User: The target is an addiction module antidote protein from an unclassified Bifidobacterium, possibly just one domain of it: MTEFKEYDISDHLRSKQEIADYINDSFAEASAIDDDQEAASTMLAVLRDAATAERKMSDIARRADVGRSSLYHSLSKDANPSFRTILSAIRELGWELQITPRKAVA

The starting design is an 84-residue minibinder: MSDEEVKKVIDEAVDAYNLVKRNMMSPEELREIIQHLEEVARKLERDYKEAKRAGSPLAEKIKKNILILKYFISQFQERLEEMQ

Predicted structure:
Amino acid sequence: MTEFKEYDISDHLRSKQEIADYINDSFAEASAIDDDQEAASTMLAVLRDAATAERKMSDIARRADVGRSSLYHSLSKDANPSFRTILSAIRELGWELQITPRKAVA
Amino acid sequence: MSDEEVKKVIDEAVDAYNLVKRNMMSPEELREIIQHLEEVARKLERDYKEAKRAGSPLAEKIKKNILILKYFISQFQERLEEMQ
């Protein structure tokens, strides 16, 4: 009937903790992907979902363009954003990065 | 799996998640939804591998749906562990 559409999870992530859980779970899955380009593309898609969810939360509170973050647009504009751009997005959203040793696959 | 079937399953997971937030899911109900979502995720993993092998542009979309299901599975497993 309709064309295949990607499910939009950002409508259902309604707290900072839910967004963080989604990011962390998804990054754990993506880190198991052997191909670096595929892993990075997957992680970037997750960050775009998170940025969208954060924006929707802000819009509910204010209903205005004031304070619109340019970081969502930067993430959407570049297929391969710089690490600085990604770091800025993570910090703007109120998160921090932590590194955990990978466990062996299998 | 068709897009319609996947969307229906994700909608079911969202509904169940809302019940979890209201403490309205029993351990038995959590185990049932977890098993159901795991079955669907396994089917999508096979679809993903096939799409990747074929070079299909659908592979990324299938992976995204897998991530969404895994998120809900993780949330339900965490809740189940809290109840034990």
């Amino acid at each position: 009937m309709t064309e295949f559409k990607e499910y939009d999870i950002s409508d259902h992530l309604r707290s900072k903790q839910e967004i963080a859980d989604y990011i962390n779970d998804s990054f754990a899955e993506a880190s198991a992907i052997d191909d670096d380009q595929e892993a990075a593309s997957t992680m970037l898609a997750v960050l775009r979902d998170a940025a969208t969810a954060e924006r929707k939360m802000s819009d509910i509170a204010r209903r205005a363009d004031v304070g619109r973050s340019s970081l969502y647009h930067s993430l959407s504009k570049d297929a391969n954003p710089s690490f600085r751009t990604i770091l800025s997005a993570i910090r703007e959203l109120g998160w921090e990065l932590q590194i955990t040793p990978r466990k062996a696959v299998a | 799996m068709s897009d319609e079937e996947v969307k229906k399953v994700i909608d079911e997971a969202v509904d169940a998640y809302n019940l979890v937030k209201r403490n309205m899911m029993s351990p038995e109900e959590l185990r049932e939804i977890i098993q159901h979502l795991e079955e669907v995720a396994r089917k999508l993993e096979r679809d993903y591998k096939e799409a990747k092998r074929a070079g299909s542009p659908l592979a990324e979309k299938i992976k995204k749906n897998i991530l969404i299901l895994k998120y809900f599975i993780s949330q339900f497993q965490e809740r189940l562990e809290e109840m034990q």

How does it sit?

Model: Every structure and binding effect here is computed; nothing is measured. The binder's first helix lies along the target's Phe4, Tyr7, His12 and Glu18, and its second reaches Glu38. Its third runs from the target's N-terminal loop across an acidic helix bearing Asp21, Asp25 and Glu29.

User: Binder Lys61 touches target Phe4 and Glu6, Lys64 forms salt bridges with Glu6 and Asp49, and Glu81 has no steady partner. What happens to binding with K61P+K64M+E81A?

Model: Predicted binding gets much weaker, with no reliable placement on the target. Losing those salt bridges may matter, but the changes can't be separated.

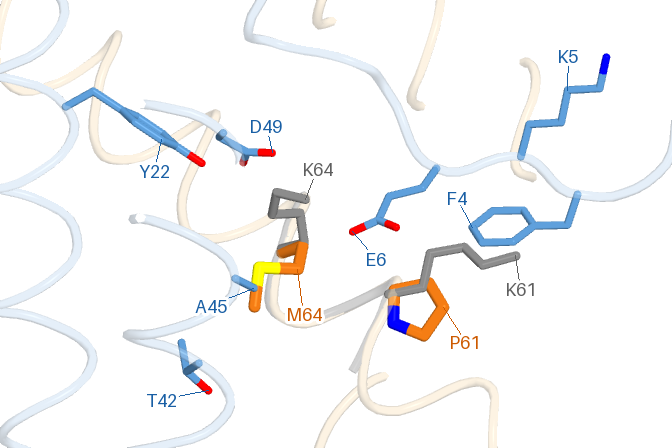
K64M and K61P overlaid on the earlier pose near target Phe4, Glu6 and Asp49, with old side chains gray, new ones orange and target residues blue. Only one of the repeated predictions is pictured each time, with dashes for its possible hydrogen bonds; a bond that most other predictions lack is treated as absent in the text.

User: Binder Asp11 and Tyr48 hydrogen-bond to target Tyr7 and Glu38 respectively, and Lys70 pairs with Glu29. What does D11N+Y48R+K70F do?

Model: It sharply weakens predicted binding and leaves the pose uncertain. Three polar contacts are disturbed together, so the cause is unclear.

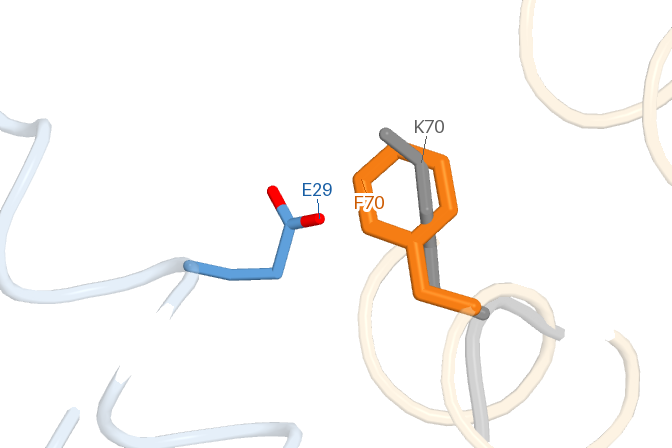
K70F overlaid on the earlier pose beside target Glu29.

User: Binder Tyr71 rests against target Leu13, Asp21 and Tyr22. Would Y71R bind less well?

Model: Yes, far less well in the prediction, with no dependable pose. Despite the nearby acids, this partly hydrophobic site probably prefers a ring to a flexible charge.

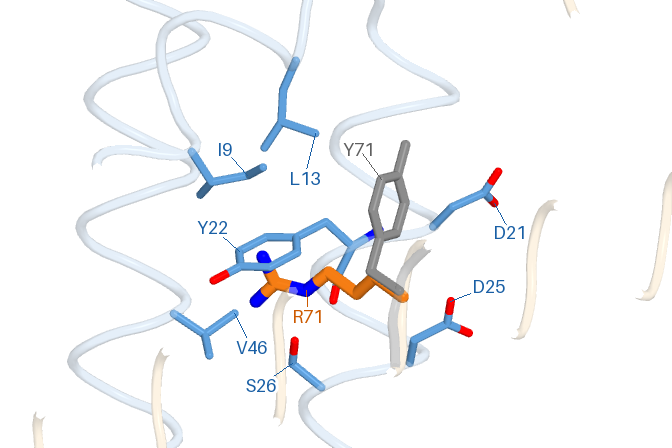
Y71R overlaid on the earlier pose among target Leu13, Asp21 and Tyr22.

User: Binder Glu4 grazes target Thr2. In what direction would E4Y+K70R+Y71I, which also alters the Glu29 and Tyr22 contacts, move binding?

Model: Steeply downward, as modelled, and the docking is unresolved. Arginine keeps the charge at 70, so the missing ring at 71 is the likelier suspect.

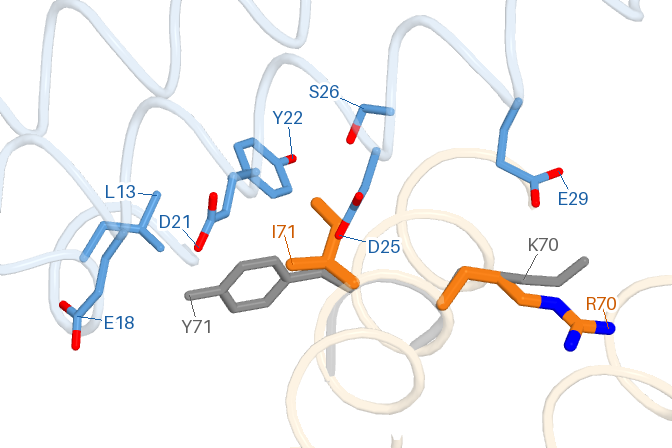
Y71I and K70R overlaid on the earlier pose near target Tyr22 and Glu29.

User: Binder Val14 touches target His12, while Tyr17 and Gln75 hydrogen-bond to Glu18 and Asp21 respectively. Would V14F+Y17R+Q75E strengthen binding?

Model: No, it is expected to weaken instead, without a clear pose. Glu75 might repel target Asp21, though either other change could contribute.

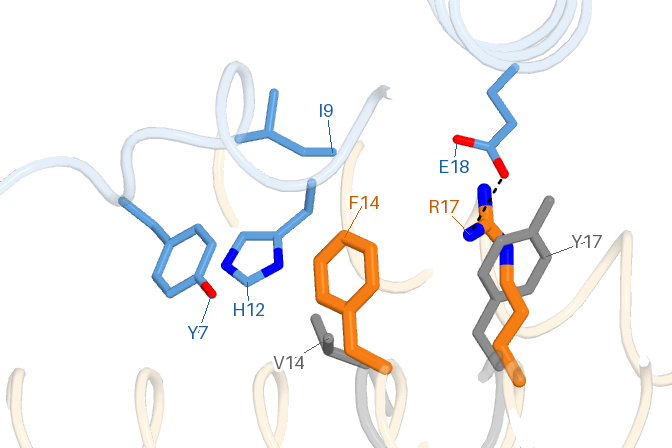
Y17R and V14F near target His12 and Glu18.

User: Should K70Y, replacing the binder's salt bridge to target Glu29, go into affinity maturation?

Model: No; it seems to undermine predicted binding severely, and no trustworthy pose emerges. A bulky ring may fit poorly where a slender side chain lay.

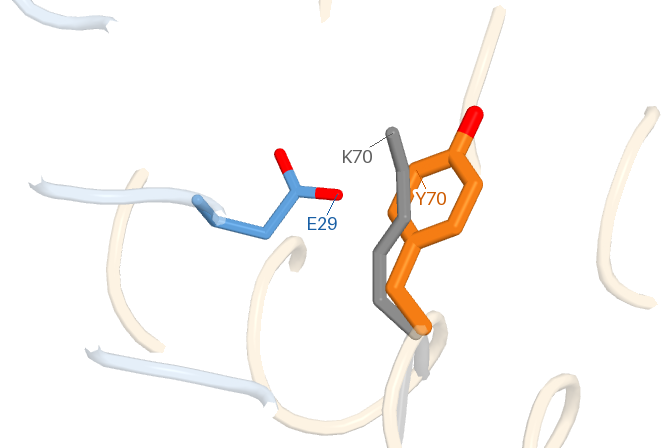
K70Y overlaid on the earlier pose beside target Glu29.

User: Binder Lys52 pairs with target Glu38, Tyr71 contacts Tyr22 and its neighbours, and Ser74 hydrogen-bonds to Asp25. What happens with K52Y+Y71N+S74Y?

Model: Predicted binding gets far weaker, with no settled position. Removing the ring at 71 could suffice, but two polar partners also change.

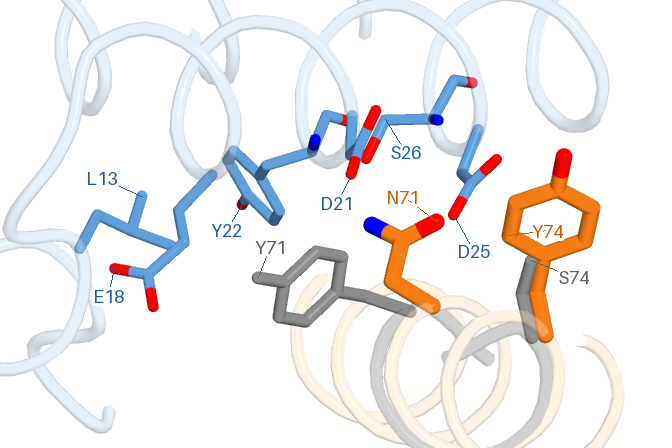
Y71N and S74Y overlaid on the earlier pose near target Tyr22 and Asp25.

User: Binder Ile10 leans on target Tyr7. What does I10K do?

Model: It greatly weakens computed binding, leaving the arrangement in doubt. Lysine probably brings an unwelcome charge into a hydrophobic contact.

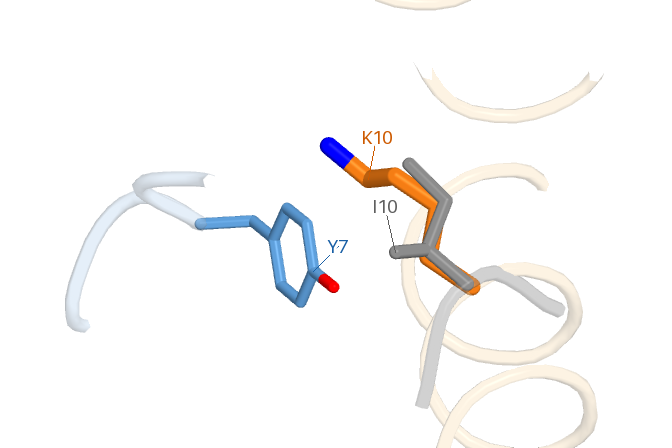
I10K beside target Tyr7.

User: Binder Asp3 touches target Phe4. Would D3S bind less well?

Model: No, it is predicted to bind better. Ser3 keeps that contact, touches target Lys5 and hydrogen-bonds to its backbone, while binder Val6 reaches Phe4. A small neutral residue may suit this acid-rich loop. This becomes the best design so far.

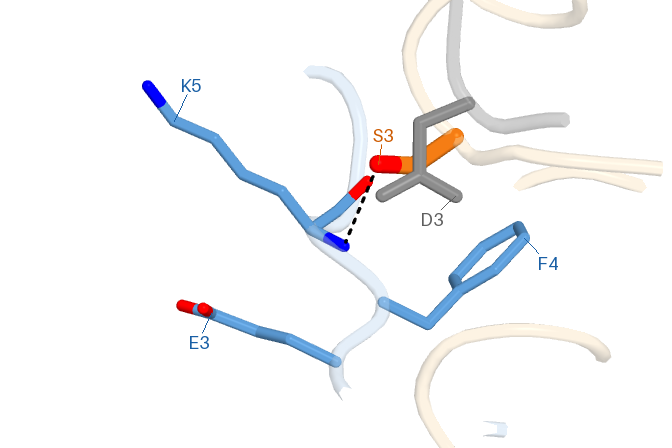
D3S beside target Glu3, Phe4 and Lys5.

User: Binder Leu58 touches target Met1, Glu3 and Phe4, while Glu60 and Gln75 hydrogen-bond to Ser41 and Asp21 respectively. Which way would L58W+E60Q+Q75R move binding?

Model: Upward, by prediction. Trp58 covers target Glu3 and Phe4, Gln60 keeps the Ser41 bond and touches Glu38, and Arg75 forms salt bridges with Asp21 and Asp25. Shedding an acid and adding a base plausibly suits this negative surface, though credit is shared. All three carry forward.

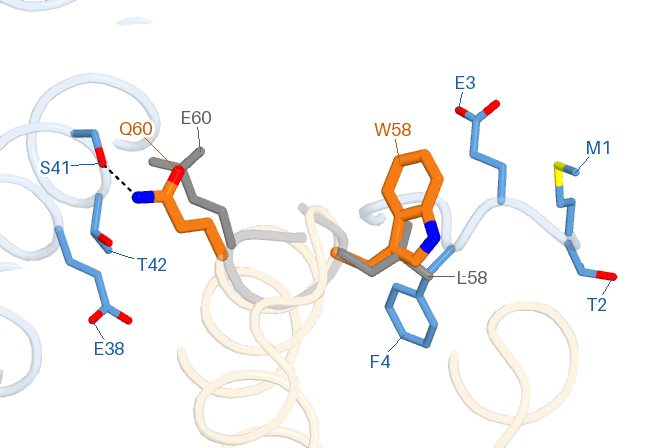
L58W and E60Q near target Glu3, Phe4, Glu38 and Ser41.

User: Binder Tyr17 bonds to target Glu18, Trp58 covers Glu3 and Phe4, and Lys70 pairs with Glu29. Would Y17H+W58F+K70I strengthen binding?

Model: No, predicted binding stays about the same. His17 only brushes target Glu18, Phe58 keeps the loop contacts, and Ile70 still touches Glu29. That salt bridge seems dispensable here, so tyrosine's earlier trouble at 70 may reflect shape. None is kept.

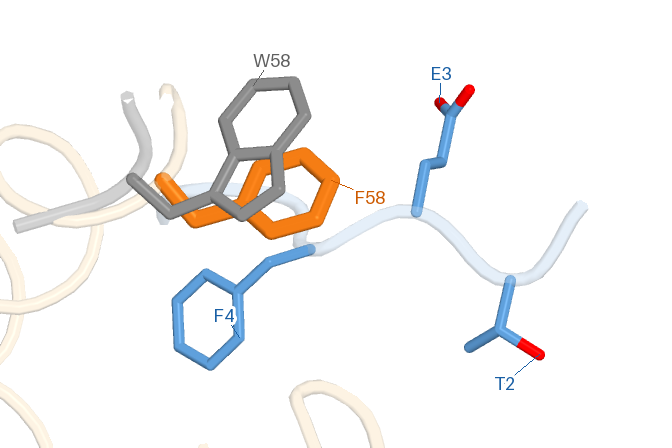
W58F beside target Thr2, Glu3 and Phe4.

User: Binder Ser2 skims target Phe4. Should S2L go into affinity maturation?

Model: It's optional; predicted binding seems unaffected. Leu2 merely grazes target Thr2 and Phe4, probably too peripheral to matter. Serine stays.

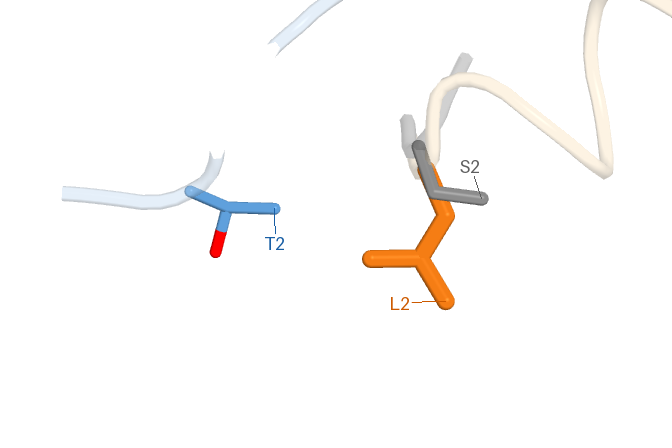
S2L near target Thr2.

User: Binder Ser3 touches target Phe4 and Lys5, Lys70 pairs with Glu29, and Phe72 contacts Ile9. What happens with S3M+K70Y+F72V?

Model: Modelled binding gets much weaker, with no convincing pose. K70Y was damaging alone, so this says little about the others.

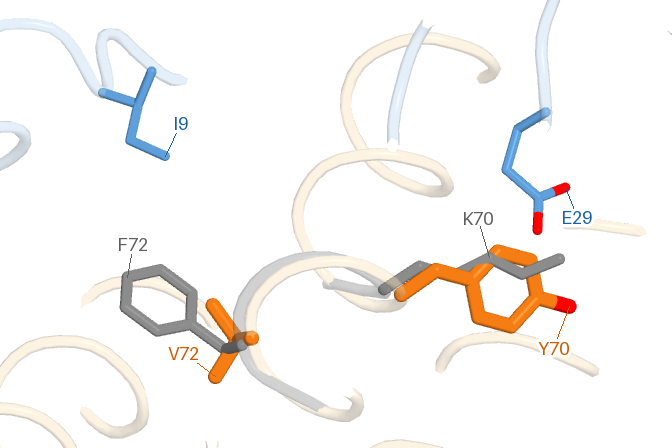
K70Y and F72V overlaid on the earlier pose near target Glu29 and Ile9.

User: Binder Lys61 touches target Phe4 and Glu6, Lys63 touches Ile33, and Ile68 meets Tyr7 and Ile9. What does K61P+K63F+I68V do?

Model: It strengthens predicted binding. Pro61 keeps both contacts, Phe63 spreads over target Glu29, Ala30, Ile33 and Thr42, and Val68 retains Ile9. The ring plausibly fills a partly hydrophobic patch, though no change is isolated. Proline's tolerance here also points suspicion toward K64M in the first step. This is now the best design so far.

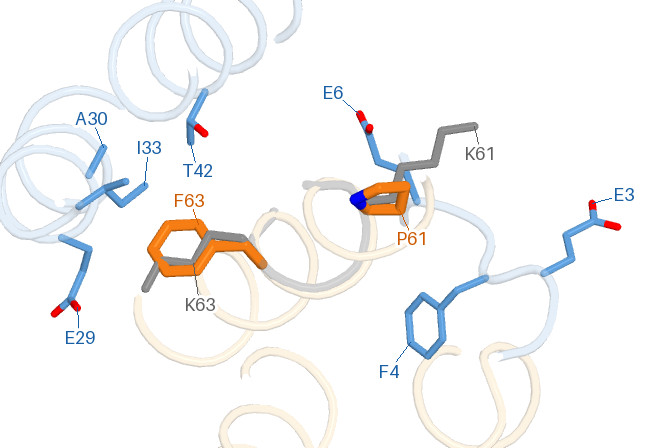
K63F and K61P near target Phe4, Glu6, Ala30, Ile33 and Thr42.

User: Binder Tyr17 bonds to target Glu18, binder Glu38 has no steady partner, and Phe72 grazes target Ile9. Would Y17H+E38Q+F72Y bind less well?

Model: No, about as well, as computed. His17 loses the hydrogen bond, Gln38 stays unengaged, and Tyr72 settles against target Ile9. These effects may be small or may cancel. None carries forward.

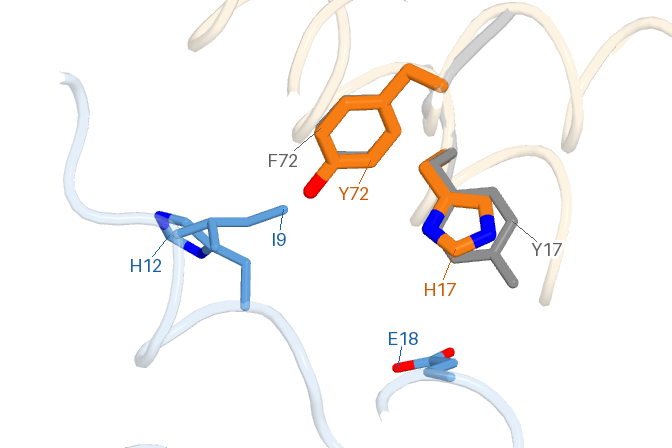
F72Y and Y17H near target Ile9 and Glu18.

User: Binder Met1 skims target Phe4, Ser3 holds Phe4 and Lys5, and Gln60 bonds to Ser41's side chain and backbone. Which way would M1I+S3D+Q60T move binding?

Model: Downward, in the prediction. Ile1 remains marginal, Asp3 keeps the backbone bond to target Lys5 but loses its packing there, and Thr60 gives up Ser41. The restored acid and the shorter reach at 60 could both contribute.

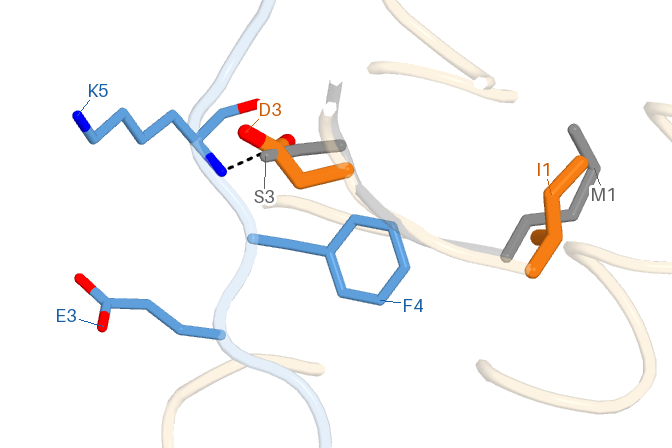
S3D and M1I beside target Glu3, Phe4 and Lys5.

User: Binder Met1 skims target Phe4, Lys52 pairs with Glu38, and Lys64 bridges Glu6 and Asp49 while touching Ala45 and Val46. Would M1R+K52D+K64P strengthen binding?

Model: No, it is expected to weaken greatly. Arg1 stays marginal, Asp52 faces the like charge of target Glu38, and Pro64 retains only a touch on Glu6. The lost salt bridges probably matter, and proline may distort the helix.

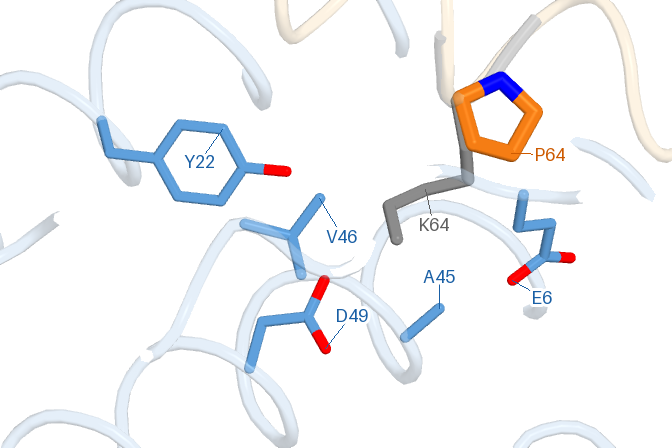
K64P near target Glu6, Ala45, Val46 and Asp49.

User: Binder Ser3 holds target Phe4 and Lys5, Ile10 meets Tyr7, and Tyr71 contacts Ile9, Leu13, Asp21 and Tyr22. Should S3F+I10S+Y71R go into affinity maturation?

Model: No; it seems to undermine predicted binding badly. Phe3 spans target Phe4 through Tyr7 and Ser10 still meets Tyr7, but Arg71 only brushes its site, and Arg75 loses Asp21. Y71R is the likely cause, given its effect alone.

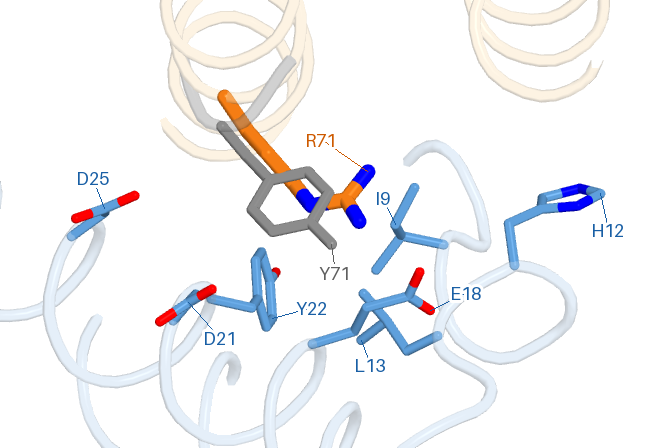
Y71R among target Ile9, Leu13, Asp21 and Tyr22.

User: Binder Asp47 has no steady partner, Ile62 touches target Phe4, and Tyr71 sits against Ile9, Leu13, Asp21 and Tyr22. What happens with D47M+I62P+Y71F?

Model: Predicted binding gets weaker. Met47 reaches target Phe4, Pro62 touches Phe4 and Glu6, and Phe71 keeps all four partners, though binder Val6 and Leu44 leave Phe4. The contacts don't clearly explain the drop; a second consecutive proline or the missing hydroxyl might.

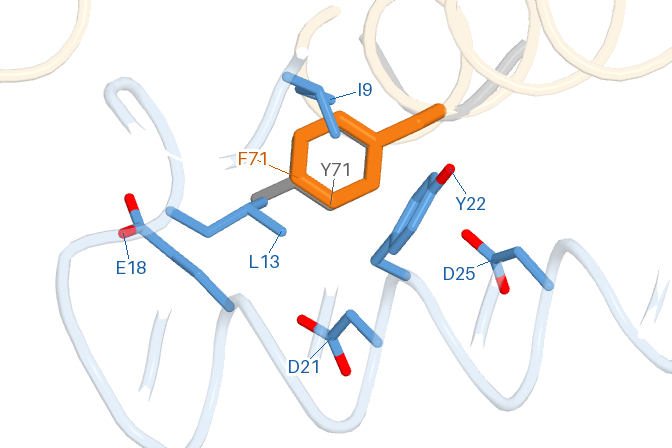
Y71F among target Ile9, Leu13, Asp21 and Tyr22.

User: Which design comes out best overall?

Model: The one carrying D3S+L58W+E60Q+K61P+K63F+I68V+Q75R, predicted to bind far better than the start, with a confidently modelled interface: MSSEEVKKVIDEAVDAYNLVKRNMMSPEELREIIQHLEEVARKLERDYKEAKRAGSPWAQPIFKNILVLKYFISRFQERLEEMQ

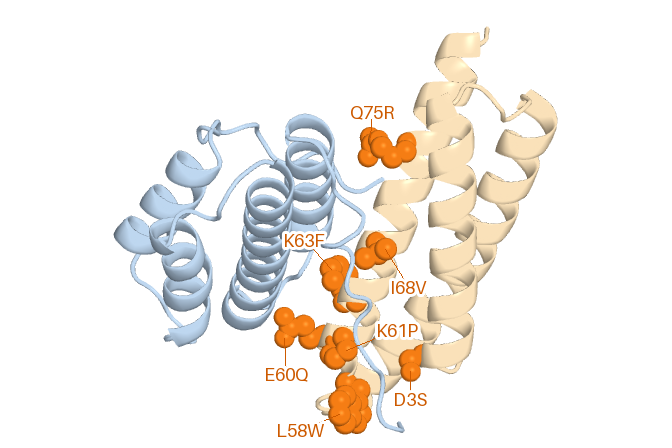
The final complex, with the target pale blue, the binder pale orange and side chains differing from the start as orange spheres.

User: What does this target want from a binder?

Model: The predictions favor hydrophobic packing surrounded by partners for the target's acids. Single changes support tyrosine at binder position 71 against target Leu13 and Tyr22, isoleucine at 10 against Tyr7, and a small neutral serine at 3 beside Phe4 and Lys5.

Grouped changes suggest, less firmly, aromatic rings at 58 over target Phe4 and at 63 over Ile33, and glutamine at 60 for Ser41. They also favor positive side chains at 52 for Glu38, at 64 for Glu6 and Asp49, and at 75 for Asp21 and Asp25.

The predictions argue against positive charges at binder positions 10 and 71, tyrosine at 70, and new acids facing the target's own. Proline appears acceptable at 61, but doubtful at 62 or 64.